# A minibinder against an archaeal ACT domain-containing protein

The binder covered a surface made of a short helix, an exposed strand edge and the neighbouring sheet face on an ACT domain-containing protein from Euryarchaeota. In the 76-residue starting design, the first helix lay against the target's helix, and the third strand paired with that edge. Nothing was measured in a lab: the structures were predicted, and every effect was judged by computation.

Target sequence: MKHLKILSVFIENKPKRLSKIIEELSKEGLFISGLAIADAGDFGIVRLILNDVKKGASILSKHEMIANIQDVVGVNVNNATISEIAKILGENNVNIEDALGFGFIDNEKILVLKVDNIELANKVLSKEGFKIY

Starting binder sequence: MKEKAKKLKKEYALEAKNALEELQPGYKVEQLLVLGKDGTIYEADNYEELEELIDKEAEKDPGIQIVIAVRKEEEN

The predicted pose of the binder on its target:
């Protein structure tokens, strides 16, 4: 079963680093449909929903940026709340470790989650009728 | 300490929004959100509202995330 992948980038808390990331990806024809900014003390973490995470990671590596491809749960939320998804996952012994953001894939709104068991989460949500990406 | 982190989140949010709007023609920023550690979602209609949400919610929850969702524009 394929997992949704996003790009996680560690950035120093300095001006223009985030613009540089977006600029370099855009120059190569990549599109960002979701971006989340988190603070981790002396540096930030930026998570990107991107149309080609492997190419994105390669581009950023050439500019000496630390980027990781992260396997996540991506679930359509057009007709569901986070509470409903959390309840279903909890009843099936999947722990949601973090909510990582929102974005659009194929013009459908998705919620991105970090969970302790991606395979089980995807199986459970798919069985309950949710679209998984 | 909290003021510096809050200011930085606001500066990053503005930087990201401007860059996404300027550098991805044919796409628009559709949603601006503050996401709490407990999963609570606060939506802003524009950067000014987002800035207010960051000020308010970062006071209570230093682990908030700023989320920007981008959607392809429909052609006329």
């Amino acid at each position: 079963m394929k997992h949704l992948k996003i790009l996680s980038v560690f950035i120093e808390n300095k001006p223009k680093r985030l613009s540089k990331i977006i600029e370099e990806l855009s120059k190569e024809g990549l599109f960002i449909s979701g971006l989340a900014i988190a603070d981790a003390g002396d540096f930030g973490i930026v998570r990107l929903i991107l149309n080609d995470v492997k190419k994105g990671a390669s581009i950023l590596s050439k500019h000496e940026m630390i980027a990781n491809i992260q396997d996540v749960v991506g679930v359509n939320v057009n007709n569901a709340t986070i509470s409903e998804i959390a309840k279903i996952l909890g009843e099936n012994n999947v722990n949601i470790e973090d909510a990582l953001g929102f974005g659009f894939i194929d013009n459908e709104k998705i919620l991105v989650l970090k969970v302790d068991n991606i395979e089980l989460a995807n199986k459970v949500l798919s069985k309950e009728g949710f679209k998984i990406y | 300490m909290k003021e510096k982190a809050k200011k930085l989140k606001k500066e990053y949010a503005l930087e990201a929004k401007n860059a996404l709007e300027e550098l991805q023609p044919g796409y628009k920023v559709e949603q601006l959100l503050v996401l709490g550690k407990d999963g609570t979602i606060y939506e802003a209609d524009n950067y000014e509202e987002l800035e207010e949400l960051i000020d308010k919610e970062a006071e209570k929850d230093p682990g908030i995330q700023i989320v920007i969702a981008v959607r392809k524009e429909e052609e006329n």

Each variant was made from the best design so far and compared with it.

## L20A and E30Y

The binder's Leu20, in the first helix, rested on the target's Ile22 and Ile32, and its Glu30, in the first strand, lay against the target's Phe104. Replacing both was predicted to be severely damaging. No reliable complex emerged. Alanine may have left a hollow between the isoleucines, although Tyr30 could also have been responsible.

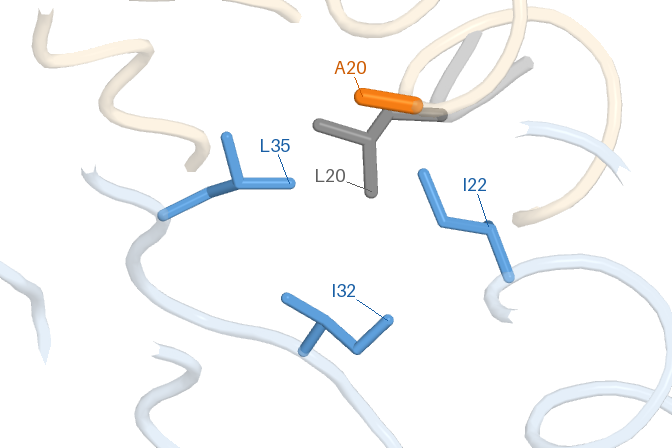
L20A beside the target's Ile22, Ile32 and Leu35, with the old side chain gray, the new one orange and target residues blue. Each close-up shows one of several predicted models, with close polar atoms joined by dashes; the text counts only contacts that most of the models share.

## A19R and L35K

Helix residue Ala19 touched the target's Ile22, while the binder's Leu35, in the first strand, met the target's Ala99. The pair was predicted to be neutral and was not kept. Arg19 formed a salt bridge with the target's Glu23, and Lys35 another with the target's Asp98. Lost helix contacts with the target's Leu18 and Asn13 may have offset these gains.

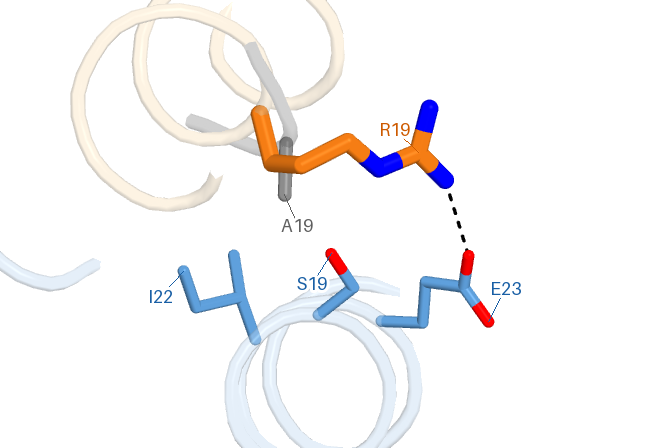
A19R with the target's Ser19, Ile22 and Glu23.

## A19V and Y27F

Ala19, next to the target's Ile22, was replaced along with first-strand Tyr27, which leaned on the target's Phe31. This variant was expected to hurt. Val19 added contact with the target's Ser19 and Phe27 kept its partner, but the binder's Tyr12 lost a hydrogen bond to the target's Asn13. Branched valine suits helices poorly, which may have contributed.

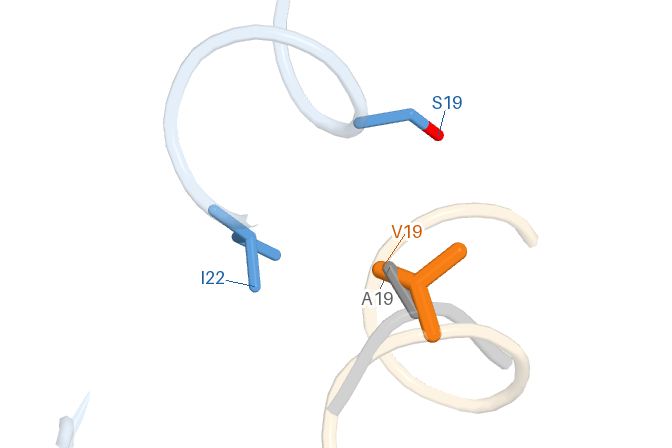
A19V near the target's Ser19 and Ile22.

## Y12K and A69V

Helix residue Tyr12 lay against the target's Ile11, Leu18 and Ile37 and hydrogen-bonded to its Asn13 and Glu12 backbone. Third-strand Ala69 touched the target's Phe104. The replacements were predicted to be beneficial, and the variant became the best design so far. Lys12 kept the target's Asn13, Leu18 and Ile37 as partners, while Val69 reached both Phe102 and Phe104 on the target. Valine favors strands and plausibly filled this aromatic patch better, though neither replacement was tested alone.

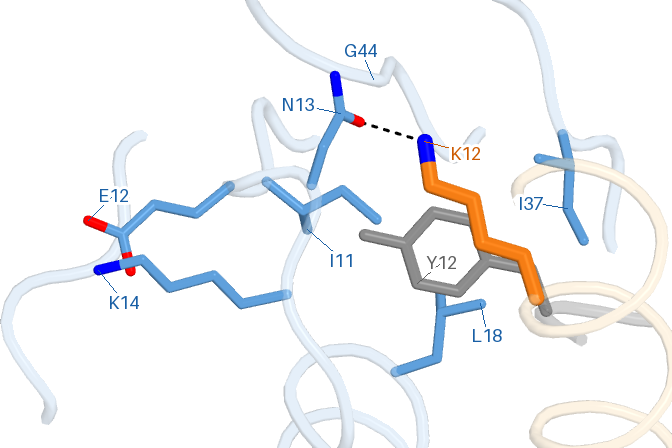
Y12K among target residues including Ile11, Glu12, Asn13, Leu18 and Ile37.

## E15K, L33P and V67L

The binder's Glu15 hydrogen-bonded to the target's backbone from Lys16 through Ser19, where the target's helix begins. In the binder's sheet, Leu33 touched the target's Phe102, and Val67 its Ala36 and Gly101. The combination was predicted to be highly deleterious. Lys15 lost those hydrogen bonds and only met the target's Pro15; Pro33 had no stable contact, although Leu67 gained the target's Phe102. Backbone NH groups at a helix start welcome a carboxylate, so reversing the charge was probably costly. Proline may also have disrupted its strand.

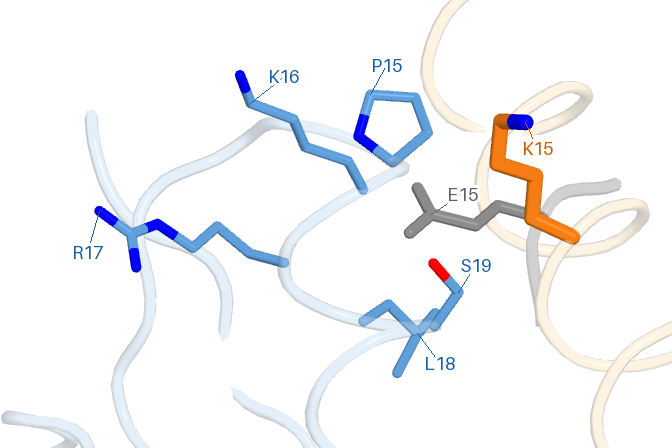
E15K beside the target's Pro15 through Ser19.

## L8F and E15G

Helix residue Leu8 touched the target's Asn13, and Glu15 capped the target's helix. These replacements were expected to hurt badly. Phe8 kept the Asn13 contact, whereas Gly15 only grazed the target's Ser19. Losing the cap was the likelier cause, compounded perhaps by glycine loosening the binder's helix.

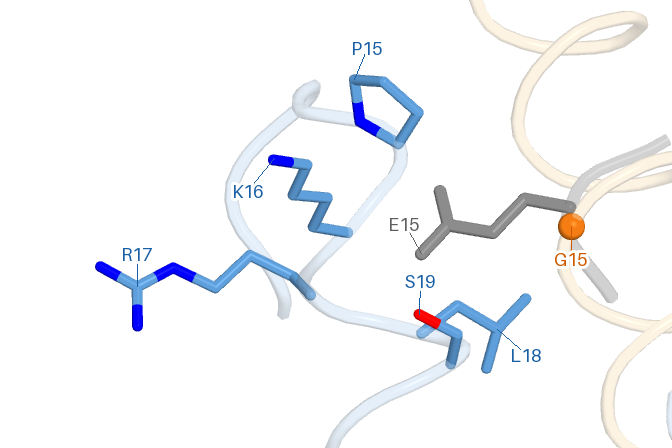
E15G with the target's Pro15 through Ser19.

## K12E, L23F and V67M

Lys12 contacted the target's Asn13, Leu18 and Ile37. Leu23, at the end of the binder's helix, met the target's Ile22, Glu23 and Ser26, and Val67 its Ala36 and Gly101. The three replacements were predicted to be tolerated, but were not carried forward. Glu12 lost the Asn13 hydrogen bond but kept both hydrophobic partners, Phe23 stayed on the target's Ile22 and Glu23, and Met67 added its Phe102. A positive charge at position 12 therefore seemed dispensable in this combination.

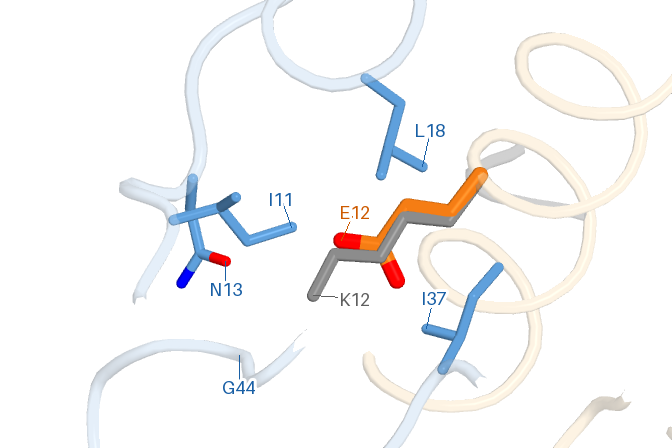
K12E near the target's Ile11, Asn13, Leu18 and Ile37.

## L8D, L23R and I68V

Leu8 touched the target's Asn13, Leu23 lay on the target's helix, and third-strand Ile68 paired with the backbone of the target's Leu35. The prediction was that this variant would be damaging. Asp8 made no lasting contact, Arg23 touched the target's Glu23 without forming a salt bridge, and Val68 preserved the pairing. Aspartate may have been unwelcome near the target's acidic Asp39, but its effect was not isolated.

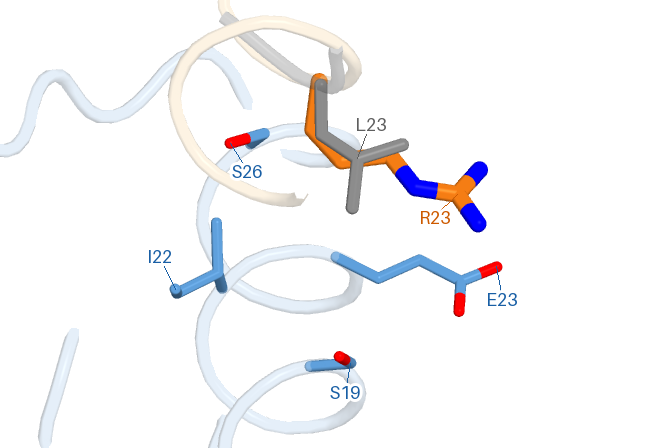
L23R beside the target's Ser19, Ile22, Glu23 and Ser26.

## E15Q and L20F

Glu15 capped the target's helix, and Leu20 sat among the target's Ile22, Ile32 and Leu35. Changing both was predicted to be strongly deleterious. Gln15 kept backbone hydrogen bonds only to the target's Leu18 and Ser19. Phe20 retained its partners, but the binder's Leu23 and Gln24 lost packing against the two isoleucines. An uncharged cap was probably weaker, and the ring may have pushed its neighbours away.

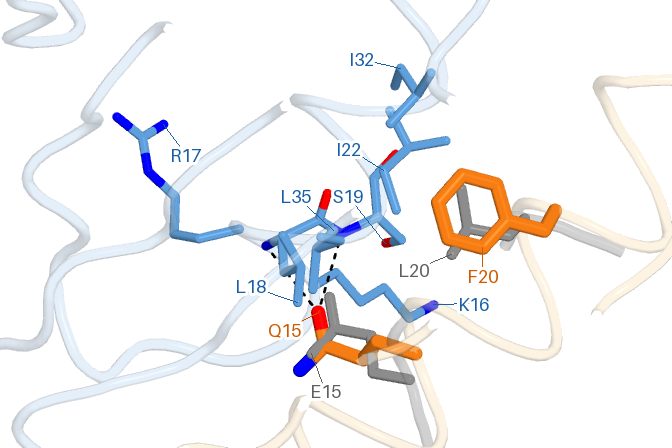
E15Q and L20F with the target's Lys16 through Ser19, Ile22, Ile32 and Leu35.

## E15W, I68L and R71Y

Alongside the capping Glu15, two third-strand residues were replaced: Ile68, paired with the target's Leu35, and Arg71, which touched its Phe104 and hydrogen-bonded to its Asn107. The variant was expected to hurt greatly. It could not be placed on the target with confidence, so its contacts were unknown. Tryptophan cannot reproduce a carboxylate's hydrogen bonds, making another lost cap a reasonable suspect.

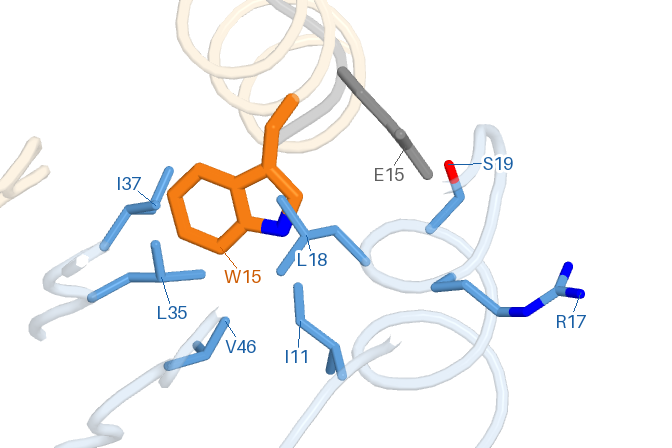
E15W laid onto the earlier design's pose, near the target's Arg17, Leu18, Ser19, Leu35 and Ile37.

## A16V and G39L

Helix residue Ala16 touched the target's Leu35, and second-strand Gly39 just brushed its Ile82. Enlarging both was predicted to be neutral, so neither was kept. Val16 contacted the target's Leu18, Ile22, Leu35 and Ile37, and Leu39 its Ile82 and Ile96, while the binder's Leu20 lost the target's Leu35. There was apparently room for more hydrophobic bulk, but no net gain from it.

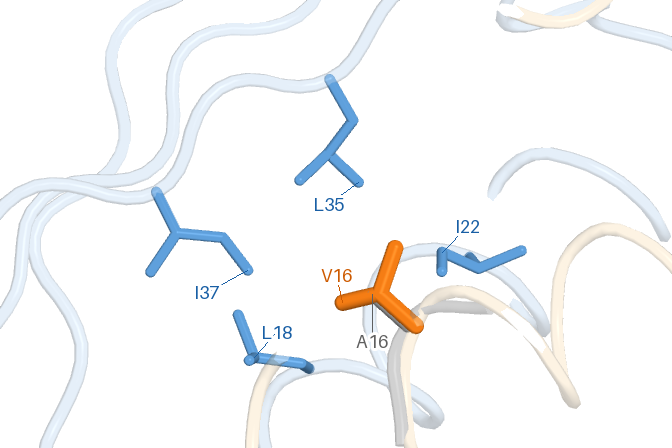
A16V among the target's Leu18, Ile22, Leu35 and Ile37.

## L8P, L20Q and Q31P

Leu8 met the target's Asn13, Leu20 occupied the hydrophobic patch at its Ile22, and first-strand Gln31 hydrogen-bonded to its Lys109. Together the replacements were predicted to be very damaging. The modelled complex was too uncertain to interpret. Prolines in a helix and a strand could have disturbed the fold, and Gln20 would have brought a polar amide into nonpolar surroundings.

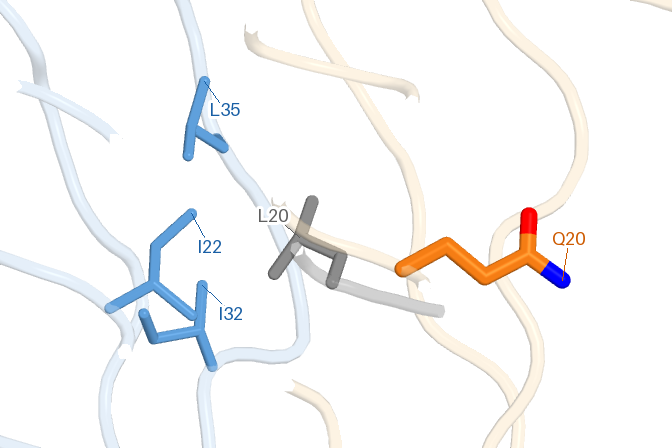
L20Q laid onto the earlier design's pose, with the target's Ile22, Ile32 and Leu35.

## A16E, L33M and I68A

Ala16 faced the target's Leu35, Leu33 touched its Phe102, and Ile68 paired with its edge strand. A large deleterious effect was predicted. Glu16 sat against the target's Leu18, Leu35 and Ile37, probably burying a charge where valine had been accepted. Met33 and Ala68 kept their predecessors' contacts, but the binder's Ile66 and Val67 lost packing and Gln31 lost its hydrogen bond. Alanine may also have weakened the pairing strand.

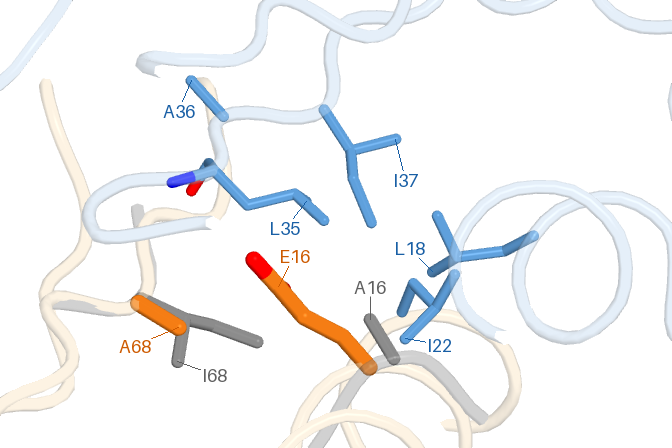
A16E and I68A beside the target's Leu18, Ile22, Leu35, Ala36 and Ile37.

## L8R, K9Y and L23Y

In the binder's helix, Leu8 touched the target's Asn13, Lys9 scarcely reached its Asp39, and Leu23 lay on its Ile22 and Glu23. This set was predicted to be advantageous and became the best design so far. Arg8 kept the target's Asn13, added its Gly41 and formed a salt bridge with its Asp39. Tyr9 lay along the target's Ile37, Ala38 and Asp39, hydrogen-bonding to the Asp39 backbone. Tyr23 kept both packing partners. The new grip around Asp39 was the likeliest explanation, though credit could not be divided.

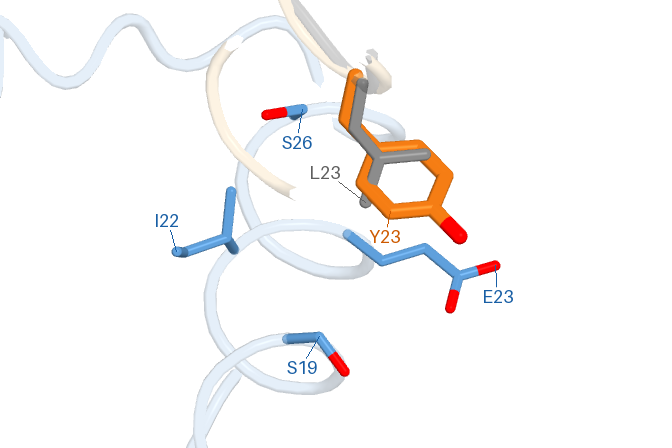
L23Y with the target's Ser19, Ile22, Glu23 and Ser26.

## A19N, Y23F and V70I

Ala19 touched the target's Ser19 and Ile22, and Tyr23 its Ile22 and Glu23. Third-strand Val70 met the target's Phe31 and paired with its Ser33. The variant was expected to hurt. Asn19 gained a hydrogen bond to the target's Ser19, and Ile70 stayed paired while trading the target's Phe31 for Ile32. However, the binder's Phe23, Ala16 and Leu20 lost the target's Ile22, Leu18 and Ile32, respectively, suggesting a less snugly seated helix.

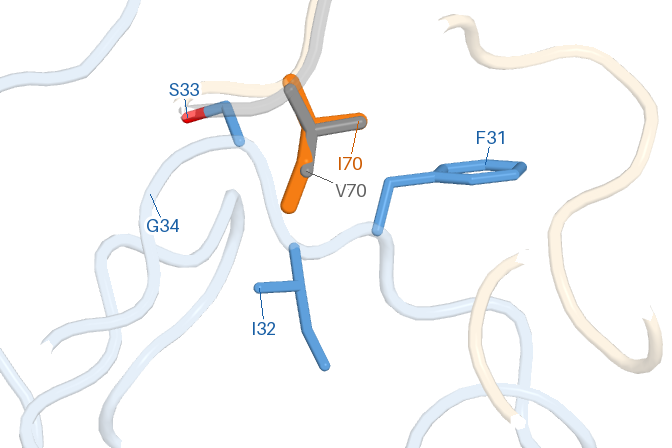
V70I along the target's Phe31, Ile32, Ser33 and Gly34.

## I66V and R71K

Third-strand Ile66 both packed against and paired with the target's Ile37, while Arg71 contacted its Phe104 and Asn107. Shortening both was predicted to be tolerated, and the best design so far stood. Val66 kept the backbone pairing but not the packing, and Lys71 kept only the target's Phe104. The lost side-chain contacts seemed to matter little.

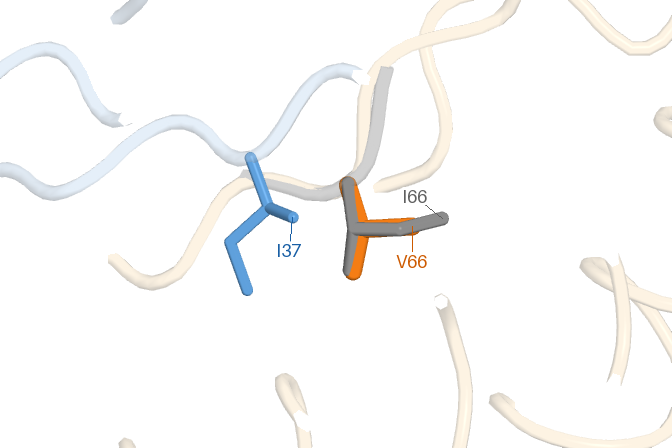
I66V beside the target's Ile37.

## Q31E and I66V

Gln31 hydrogen-bonded to the target's Lys109, and Ile66 lay against its Ile37. The predicted effect was neutral, and neither replacement was retained. Glu31 formed a salt bridge with Lys109, and Val66 remained paired. Water competes for surface charges, which may explain why the bridge brought no evident gain.

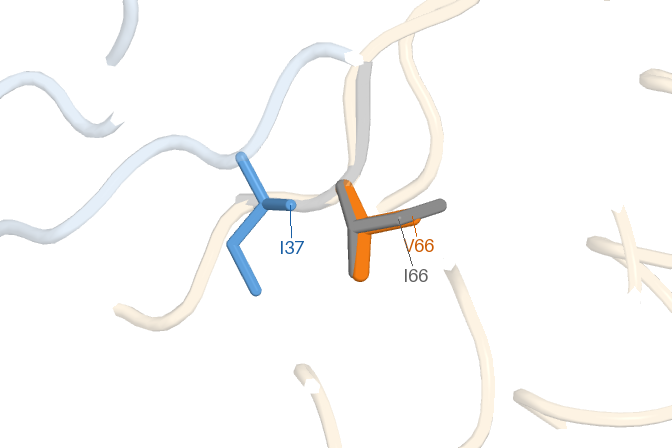
I66V with the target's Ile37.

## D45K, E59D and R71K

The binder's Asp45, in a loop, and Glu59, in the second helix, had no persistent target contacts; Arg71 met the target's Phe104 and Asn107. These replacements were expected to make no real difference and were set aside. Lys45 and Asp59 stayed off the target, and Lys71 again gave up the Asn107 hydrogen bond, apparently at little cost.

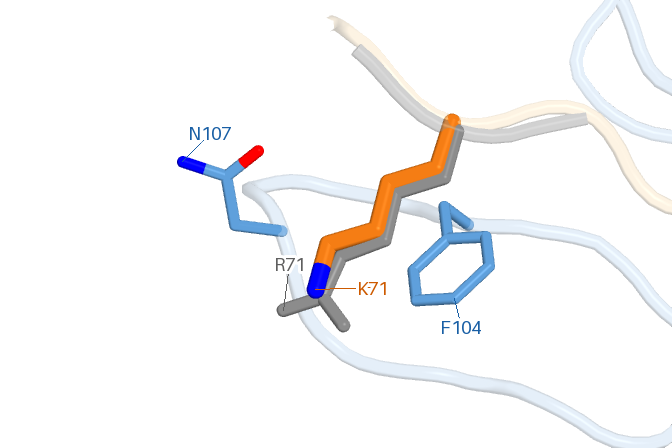
R71K near the target's Phe104 and Asn107.

## K17I and I66V

Lys17, in the first helix, made no stable contact with the target, while Ile66 paired with the target's Ile37. This variant was predicted to be tolerated but was not adopted. Ile17 did not engage the target either, and Val66 kept the backbone hydrogen bonding, probably the main job of that position.

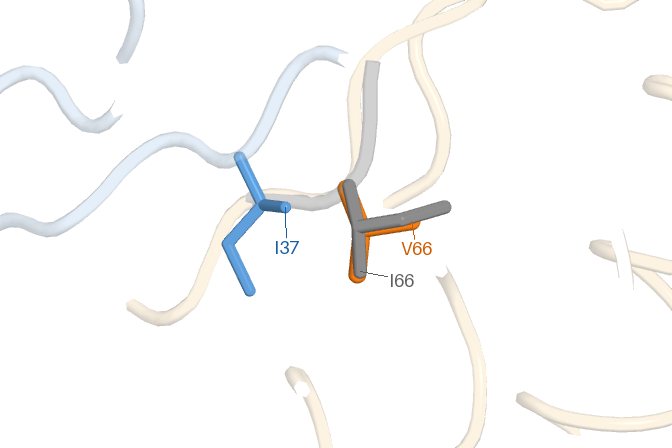
I66V next to the target's Ile37.

## The final design

The best design overall carried Y12K and A69V together with L8R, K9Y and L23Y. It was predicted to be better than the start, with a confidently modelled interface.

Final binder sequence: MKEKAKKRYKEKALEAKNALEEYQPGYKVEQLLVLGKDGTIYEADNYEELEELIDKEAEKDPGIQIVIVVRKEEEN

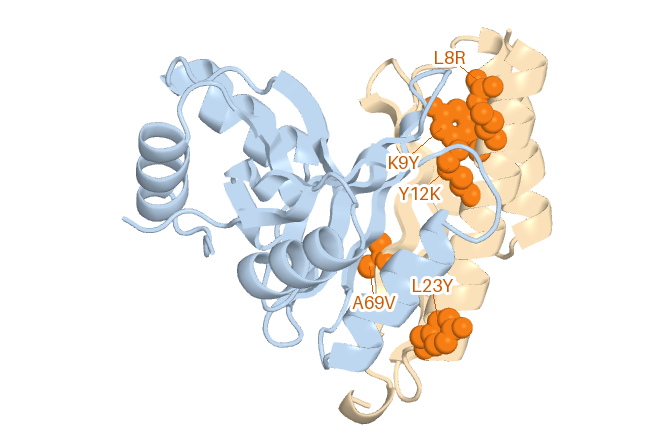
The final complex, with the target pale blue, the binder pale orange and side chains that differ from the start as orange spheres.

## What this target wanted from a binder

The predictions favored glutamate at binder position 15, capping the start of the target's helix, and leucine at 20, against the target's Ile22 and Ile32. Every variant that replaced either fared much worse, though each carried other replacements too. Position 16 suited alanine or valine. Binder positions 66, 68 and 70 paired with the target's Ile37, Leu35 and Ser33 through the backbone, and strand-friendly hydrophobic side chains suited them.

The predicted gains came with Arg8 and Tyr9 around the target's Asp39, Tyr23 on its helix, Lys12 spanning its Asn13 and Ile37, and Val69 on its Phe102 and Phe104. The predictions argued against losing the carboxylate at 15, resizing Leu20, placing charged or polar groups at 16 or 20, and putting proline in the contacting helix or strands. Variants with new salt bridges to the target's Glu23, Asp98 or Lys109 brought no predicted gain.